The target was an outer membrane protein assembly factor BamE domain-containing protein from Planctomycetota: MSQIKNLLLLCCLLLFTGCGNPITKDNYSEIKTGMTIDEVESILGTGTEQASSDASFGGISIDMKSMVWQDEEKIISITFSHDKVQSKSQIGL

The starting antibody Fv, numbered sequentially along each chain: VH: QVQLVQSGAEVKKPGASVKVSCKASGYTFTSYSIHWVRQAPGQGLEWMGRIRADDGSTKYAPRLQDRVTMTRDTSTSTVYMELSSLRSEDTAVYYCARYNLRHFTGLDVWGQGTTVTVSS VL: DVVMTQSPLSLPVTLGQPASISCKSSQSYPNNILSLFLNWFQQRPGQSPRRLIYKASTRASGVPDRFSGSGSGTDFTLKISRVEAEDVGVYYCMQYLQTPYTFGQGTRLEIK

Predicted structure:
């Protein structure tokens, strides 16, 4: 009984690492405002940085980054403010 | 060397079908999709659709989706495009071109083209 | 469908002089994303298209540095700093962001 529970737990851990295409409608829906870049990349895989800016005006920091994920025609675009999801969009999901 | 080699020219009558092949060599076939683009005489380029070499899934241009079928054979690294119910306006040069599934740099290598002439 | 509009459609150029080709998208996208999904192609007489530029501004391997791409938003430009006789042909932009992928009408470059 204990060996079966350990094997099932290992299988669940392997399933959580994920296989296959991460650029899906379900994974897109998991992206929430406030998620960090690292959390997003754990869901979607490594993204491509499109643009970033980092500036300060009157003590207010502006730290904006746009990143893109693609599986051919399926595209997810996410804008981050201070490394946290501010907005998301998709094409072809 | 990376190459896409297409089958030879075809002459067809209206209402027939044509099947053009595109044989890939010099790269990992399953890391790319193959796209088909056609060019009528003296005209521009029209994207027809694509097939992914890894799983065989397809996406077709809406104008052609009722008449176009794409298949692939991973054992020969070959893609096939079939266009049915041919019309005279389907007279064109048909190109295959490859697209890296993960690096989205567009259509980087093109076949030599296959002329299909549809005439009565 | 996203319409890509090129201008000019015919471009006669004196050897050694610069050439500039415009490509404009009918549709805008947030975050300048279209610039990641823009190709430029050259088609010499009787040949298959050849990729010159991807991601709007990155030269493909083996493309001479007299070719450059630029632009953002919906407006993109291909430039040839000094036209050579071998540059004769038709030039196409293509968007590959949204299916169906679409090409500009082509710009015919000729030596005058």
């Amino acid at each position: 009984m204990s060996q079966i529970k350990n094997l099932l737990l290992l299988c669940c851990l392997l399933l959580f690492t994920g296989c296959g295409n991460p650029i899906t409608k379900d994974n897109y829906s998991e992206i929430k405002t406030g998620m960090t870049i690292d959390e997003v990349e754990s869901i979607l895989g490594t993204g491509t940085e499109q643009a970033s800016s980092d500036a300060s005006f009157g003590g207010i920091s502006i730290d904006m980054k746009s990143m893109v994920w693609q599986d051919e025609e399926k595209i997810i675009s996410i804008t981050f403010s201070h490394d946290k999801v501010q907005s998301k969009s998709q094409i072809g999901l | 060397q990376v190459q896409l080699v297409q089958s030879g020219a075809e002459v067809k009558k209206p209402g027939a079908s044509v099947k053009v092949s595109c044989k890939a060599s010099g790269y990992t076939f399953t890391s790319y999709s193959i796209h088909w683009v056609r060019q009528a005489p003296g005209q521009g380029l029209e994207w027809m659709g694509r097939i992914r070499a890894d799983d065989g899934s397809t996406k077709y241009a809406p104008r052609l989706q009722d008449r176009v079928t794409m298949t692939r054979d991973t054992s020969t690294s070959t893609v096939y495009m079939e266009l049915s119910s041919l019309r005279s306006e389907d007279t064109a040069v048909y190109y295959c071109a490859r697209y890296n599934l993960r690096h989205f740099t567009g259509l980087d290598v093109w076949g030599q083209g296959t002329t299909v002439t549809v005439s009565s | 469908d996203v319409v890509m509009t090129q201008s000019p459609l015919s471009l006669p150029v004196t050897l050694g002089q610069p050439a500039s080709i415009s490509c404009k998208s009918s549709q805008s996208y947030p975050n300048n994303i279209l610039s990641l999904f823009l190709n430029w192609f050259q088609q010499r007489p009787g040949q298959s298209p050849r990729r010159l530029i991807y991601k709007a501004s990155t030269r493909a391997s083996g493309v001479p540095d007299r070719f450059s791409g630029s632009g953002s938003g919906t407006d993109f430009t291909l430039k040839i700093s000094r036209v050579e006789a071998e540059d004769v042909g038709v030039y196409y932009c293509m968007q590959y962001l949204q299916t169906p992928y679409t090409f500009g009408q082509g710009t015919r470059l000729e030596i005058k």

All structures and binding changes described here are computational predictions, not experimental observations.

## Variant 1: Y99T/I33Q

Heavy-chain Y99T/light-chain I33Q was predicted to be tolerated, scoring about level with the start, and was not kept. Heavy-chain Y99, in CDR-H3, had hydrogen-bonded to target Q70 and rested against E72, while light-chain I33, in CDR-L1, had touched target V68. Neither replacement could be placed reliably, so the contacts did not explain the tolerance.

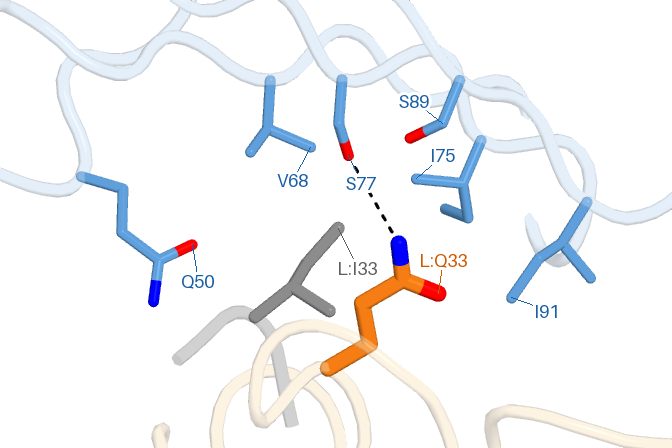
Light-chain I33Q, with the old side chain gray, the new one orange and target residues, including Q50, V68 and S77, blue. The close-ups each come from a single predicted structure, whose polar contacts are dashed; the text goes by what most predictions agree on, which may be fewer bonds.

## Variant 2: R50K/N31Y

Computed binding went down with heavy-chain R50K/light-chain N31Y. The arginine, in CDR-H2, had formed salt bridges with target E72 and E73, and the asparagine, in CDR-L1, had hydrogen-bonded to target Q50 and T79. Lysine keeps the charge but may span two glutamates less well. However, the new geometry was uncertain and either substitution could have contributed.

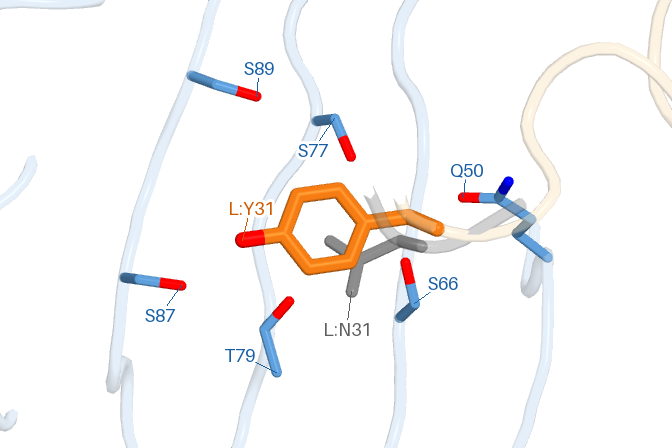
Light-chain N31Y near target Q50, S66, S77 and T79.

## Variant 3: I33S

Light-chain I33S scored below the start. Serine is probably too short to preserve isoleucine's contact with target V68, although its placement was unclear. Since glutamine had been tolerated here as part of a pair, reach may have mattered more than strict hydrophobicity.

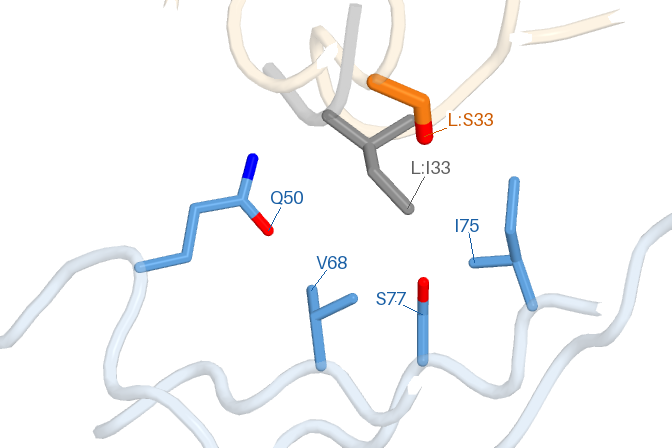
Light-chain I33S with target Q50, V68, I75 and S77.

## Variant 4: N31Y

On its own, light-chain N31Y was predicted to diminish binding. Asparagine had made one hydrogen bond through its backbone to target Q50 and another to T79. No dependable structure emerged for tyrosine, but a bulky ring plausibly fitted poorly where a small amide had sat.

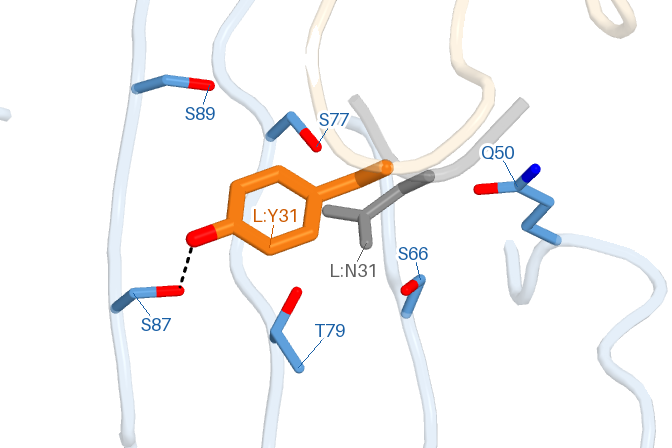
Light-chain N31Y beside target Q50, S77 and T79.

## Variant 5: I33N/S35F

The calculation disfavored light-chain I33N/S35F, leaving the start as the best design so far. In CDR-L1, the isoleucine had leaned on target V68, whereas the serine only grazed target Q50. Asparagine may have lacked reach, or phenylalanine may have crowded the loop; the variant's structure was too uncertain to say.

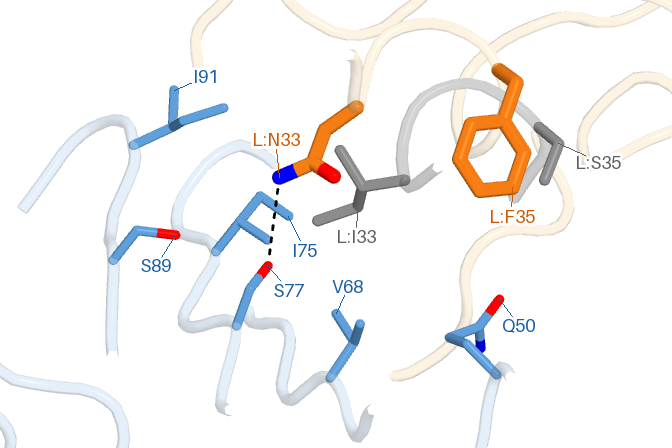
Light-chain I33N/S35F with target Q50, V68 and S77.

## Variant 6: T105F/L97I

Heavy-chain T105F/light-chain L97I was predicted to boost binding greatly, and both substitutions were carried forward in the new best design so far. Heavy-chain position 105, in CDR-H3, had no persistent target contact before or after. In CDR-L3, leucine had touched target I75 and I91, while isoleucine touched only I91.

These contacts did not explain the gain. The aromatic ring or the beta-branched isoleucine might have steadied a loop, but neither substitution was tested alone.

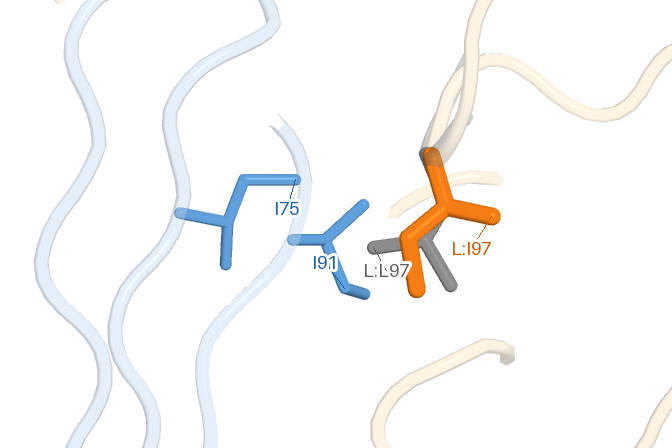
Light-chain L97I with target I75 and I91.

## Variant 7: F104Y

Heavy-chain F104Y scored below the new best design so far. This CDR-H3 phenylalanine had lain across target strand residues T48, V68 and Q70. Tyrosine kept those contacts and added hydrogen bonds to T48 and the V68 backbone, but light-chain I33 lost its contact with target V68. The new bonds may not have repaid that loss and the cost of stripping water from the hydroxyl.

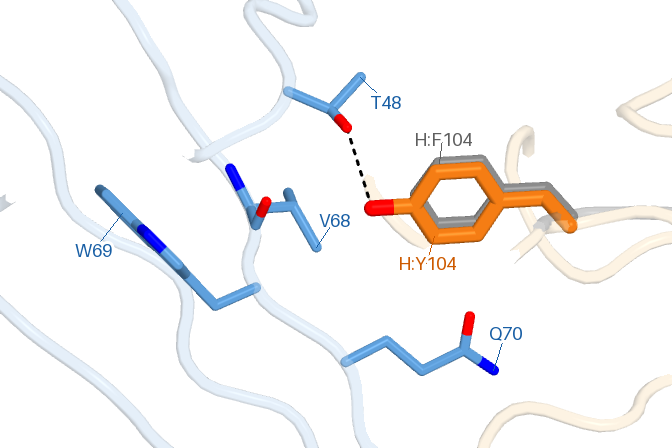
Heavy-chain F104Y with target T48, V68, W69 and Q70.

## Variant 8: R102L/F37L

Computed binding fell sharply with heavy-chain R102L/light-chain F37L. The CDR-H3 arginine's salt bridge to target D71 vanished, and the leucine in CDR-L1 only brushed target Q70 and I75, where phenylalanine had packed. Heavy-chain L101 also lost its backbone-to-backbone hydrogen bond with target E72. Charge pairing and packing suffered together, so their shares could not be separated.

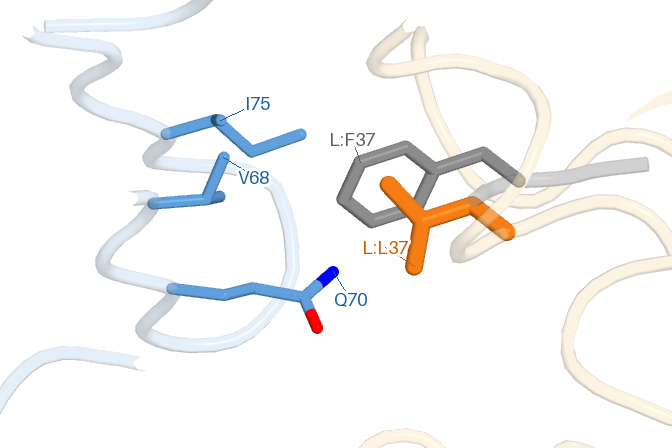
Light-chain F37L with target V68, Q70 and I75.

## Variant 9: Y101F

Light-chain Y101F was predicted to be damaging. The CDR-L3 tyrosine had made glancing contact with target E72 and E73, while phenylalanine made no lasting contact, and light-chain Q98 no longer rested on target I91. The hydroxyl may have suited the acidic surroundings and helped position the loop.

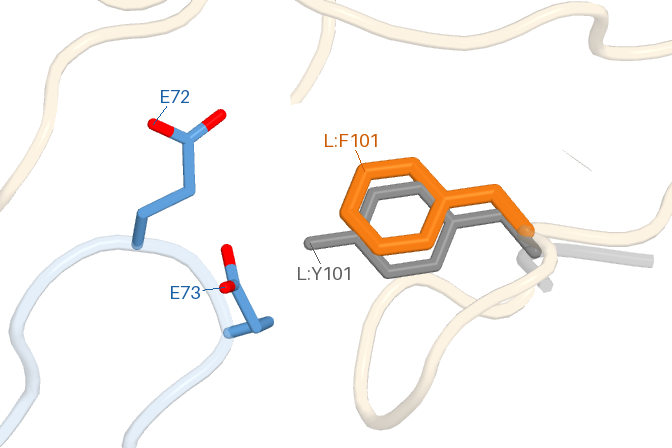
Light-chain Y101F near target E72 and E73.

## Variant 10: N31Y on variant 6

Tried on the updated design, light-chain N31Y was again disfavored. Here asparagine had touched target S66 and hydrogen-bonded to S77, T79 and, through its own backbone, Q50. Tyrosine lay against target S66 and T79 but made none of those bonds, suggesting that this hydroxyl-rich patch preferred a compact polar partner.

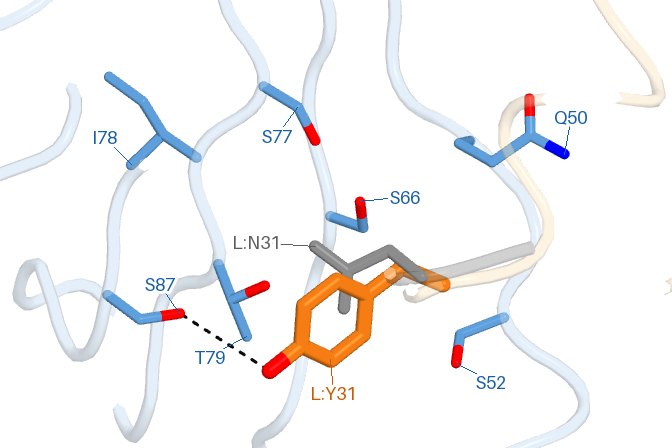
Light-chain N31Y among target Q50, S66, S77 and T79.

## Variant 11: I97S

Light-chain I97S scored far below the best design so far. Isoleucine had given target I91 a hydrophobic partner. Serine could not be positioned with confidence, but a small polar side chain would be expected to leave that surface poorly covered.

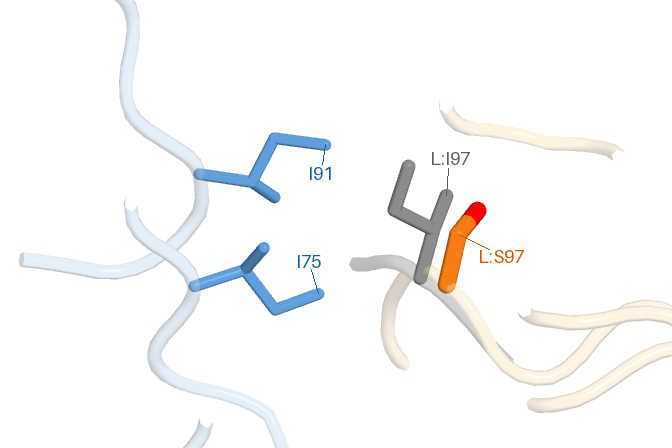
Light-chain I97S with target I75 and I91.

## Variant 12: S33I/R50L

Heavy-chain S33I/R50L was predicted to be severely damaging. The CDR-H1 serine had hydrogen-bonded to target E72, and the arginine had paired with both E72 and E73. The new arrangement was uncertain, but hydrocarbon side chains can supply neither interaction, which probably left the glutamates short of partners.

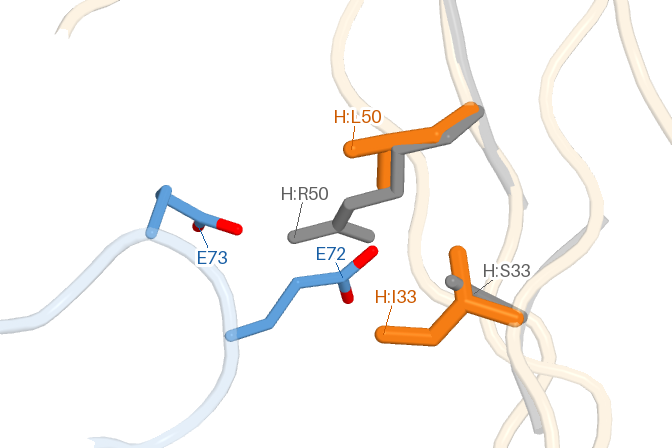
Heavy-chain S33I/R50L, laid onto the earlier design's pose, with target E72 and E73.

## Variant 13: F104H/N32R

With heavy-chain F104H/light-chain N32R, computed binding went down. Histidine gave up phenylalanine's contacts with target T48 and V68, instead touching Q70 and D71 and hydrogen-bonding to the Q70 backbone. In CDR-L1, arginine merely skimmed target Q50, to which asparagine's backbone had bonded. The backbone bond between heavy-chain L101 and target E72 also disappeared. Any of these losses could have mattered.

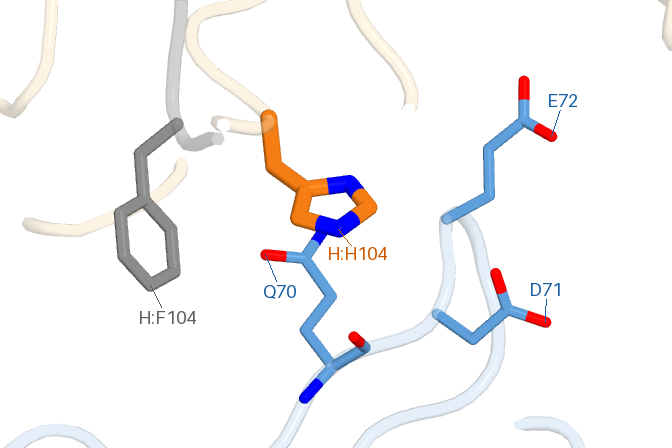
Heavy-chain F104H, with the old binder laid onto the new pose, near target Q70, D71 and E72.

## Variant 14: R50S/R102S

The calculation strongly disfavored heavy-chain R50S/R102S. Between them, the arginines had formed salt bridges with target D71, E72 and E73. The serines had no reliable placement, but they lack both the charge and the length that this acidic stretch seemed to reward.

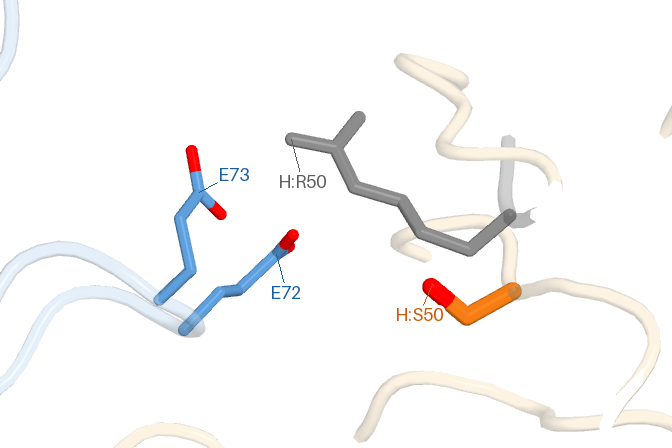
Heavy-chain R50S with target E72 and E73.

## Variant 15: F104E

Heavy-chain F104E was predicted to diminish binding. Where the ring had covered target T48, V68 and Q70, glutamate scarcely reached Q70. Lost packing was a likely cause, perhaps compounded by adding negative charge near an acidic stretch.

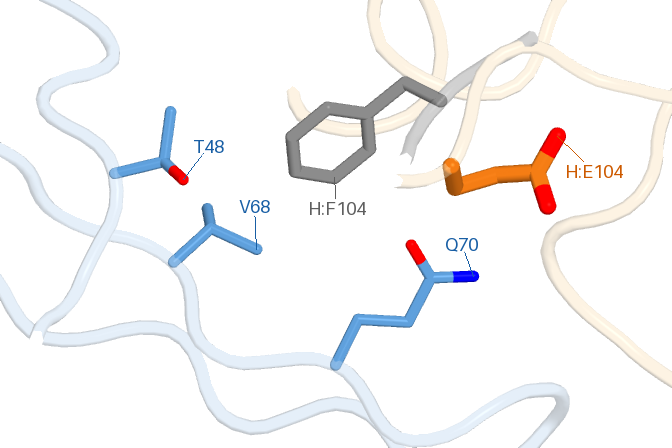
Heavy-chain F104E with target T48, V68 and Q70.

## Variant 16: T99L

Light-chain T99L was predicted to be advantageous and was kept in the best design so far. Both threonine and leucine at this CDR-L3 position sat against target E73, while elsewhere heavy-chain R52 gained a salt bridge to target E72. The larger leucine may have fitted the glutamate's carbon stem better and helped settle the acidic loop against CDR-H2.

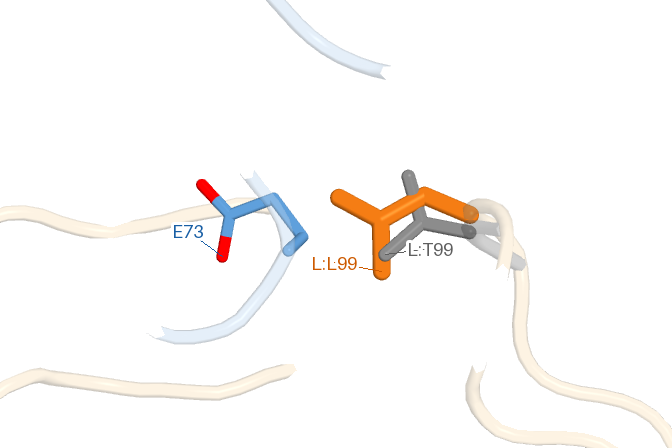
Light-chain T99L beside target E73.

## Variant 17: Y29F/P30A

Light-chain Y29F/P30A scored below variant 16. In CDR-L1, phenylalanine met target I91 just as tyrosine had, and alanine, like proline, only grazed target S89. The contacts offered no explanation, though removing proline might have loosened the loop.

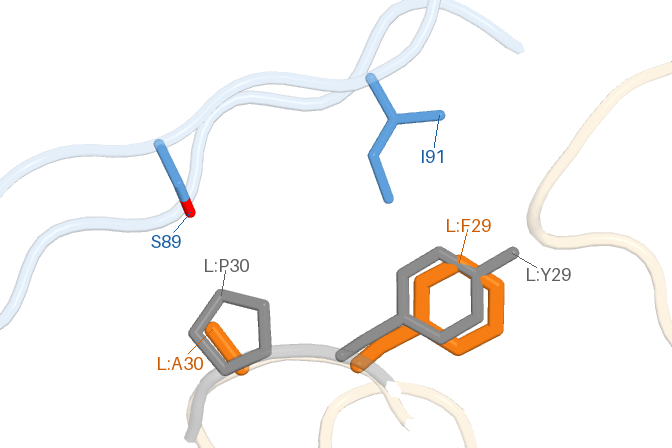
Light-chain Y29F/P30A with target S89 and I91.

## What the predictions favored

Variant 16 was the best overall, combining heavy-chain T105F with light-chain L97I/T99L. Its computed binding was far above that of the start, and its interface was modelled with moderate confidence.

Its sequence: VH: QVQLVQSGAEVKKPGASVKVSCKASGYTFTSYSIHWVRQAPGQGLEWMGRIRADDGSTKYAPRLQDRVTMTRDTSTSTVYMELSSLRSEDTAVYYCARYNLRHFFGLDVWGQGTTVTVSS VL: DVVMTQSPLSLPVTLGQPASISCKSSQSYPNNILSLFLNWFQQRPGQSPRRLIYKASTRASGVPDRFSGSGSGTDFTLKISRVEAEDVGVYYCMQYIQLPYTFGQGTRLEIK

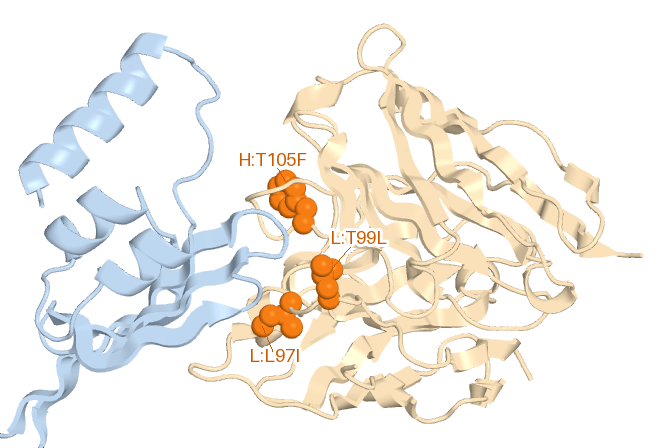
The final complex, with the target pale blue, the binder pale orange and side chains that differ from the start as orange spheres.

The predictions favored surrounding target D71, E72 and E73 with positive charge and hydrogen-bond donors: heavy-chain R50 and R52, supported by heavy-chain S33, H35 and the L101 backbone. Every variant replacing heavy-chain R50 or R102 scored lower, although all were double substitutions and the R102 salt bridge was not among the final contacts.

Hydrophobic side chains were favored at heavy-chain F104 over target T48, V68 and Q70, light-chain I97 against target I91, and light-chain L99 beside target E73. Light-chain F37, on target Q70 and I75, probably belonged with them. Target S77 and T79 suited the small, polar light-chain N31.

The calculations argued against tyrosine at light-chain 31, serine at light-chain 33 or 97, removing the hydroxyl of light-chain Y101, and more polar replacements for heavy-chain F104, even ones that added hydrogen bonds.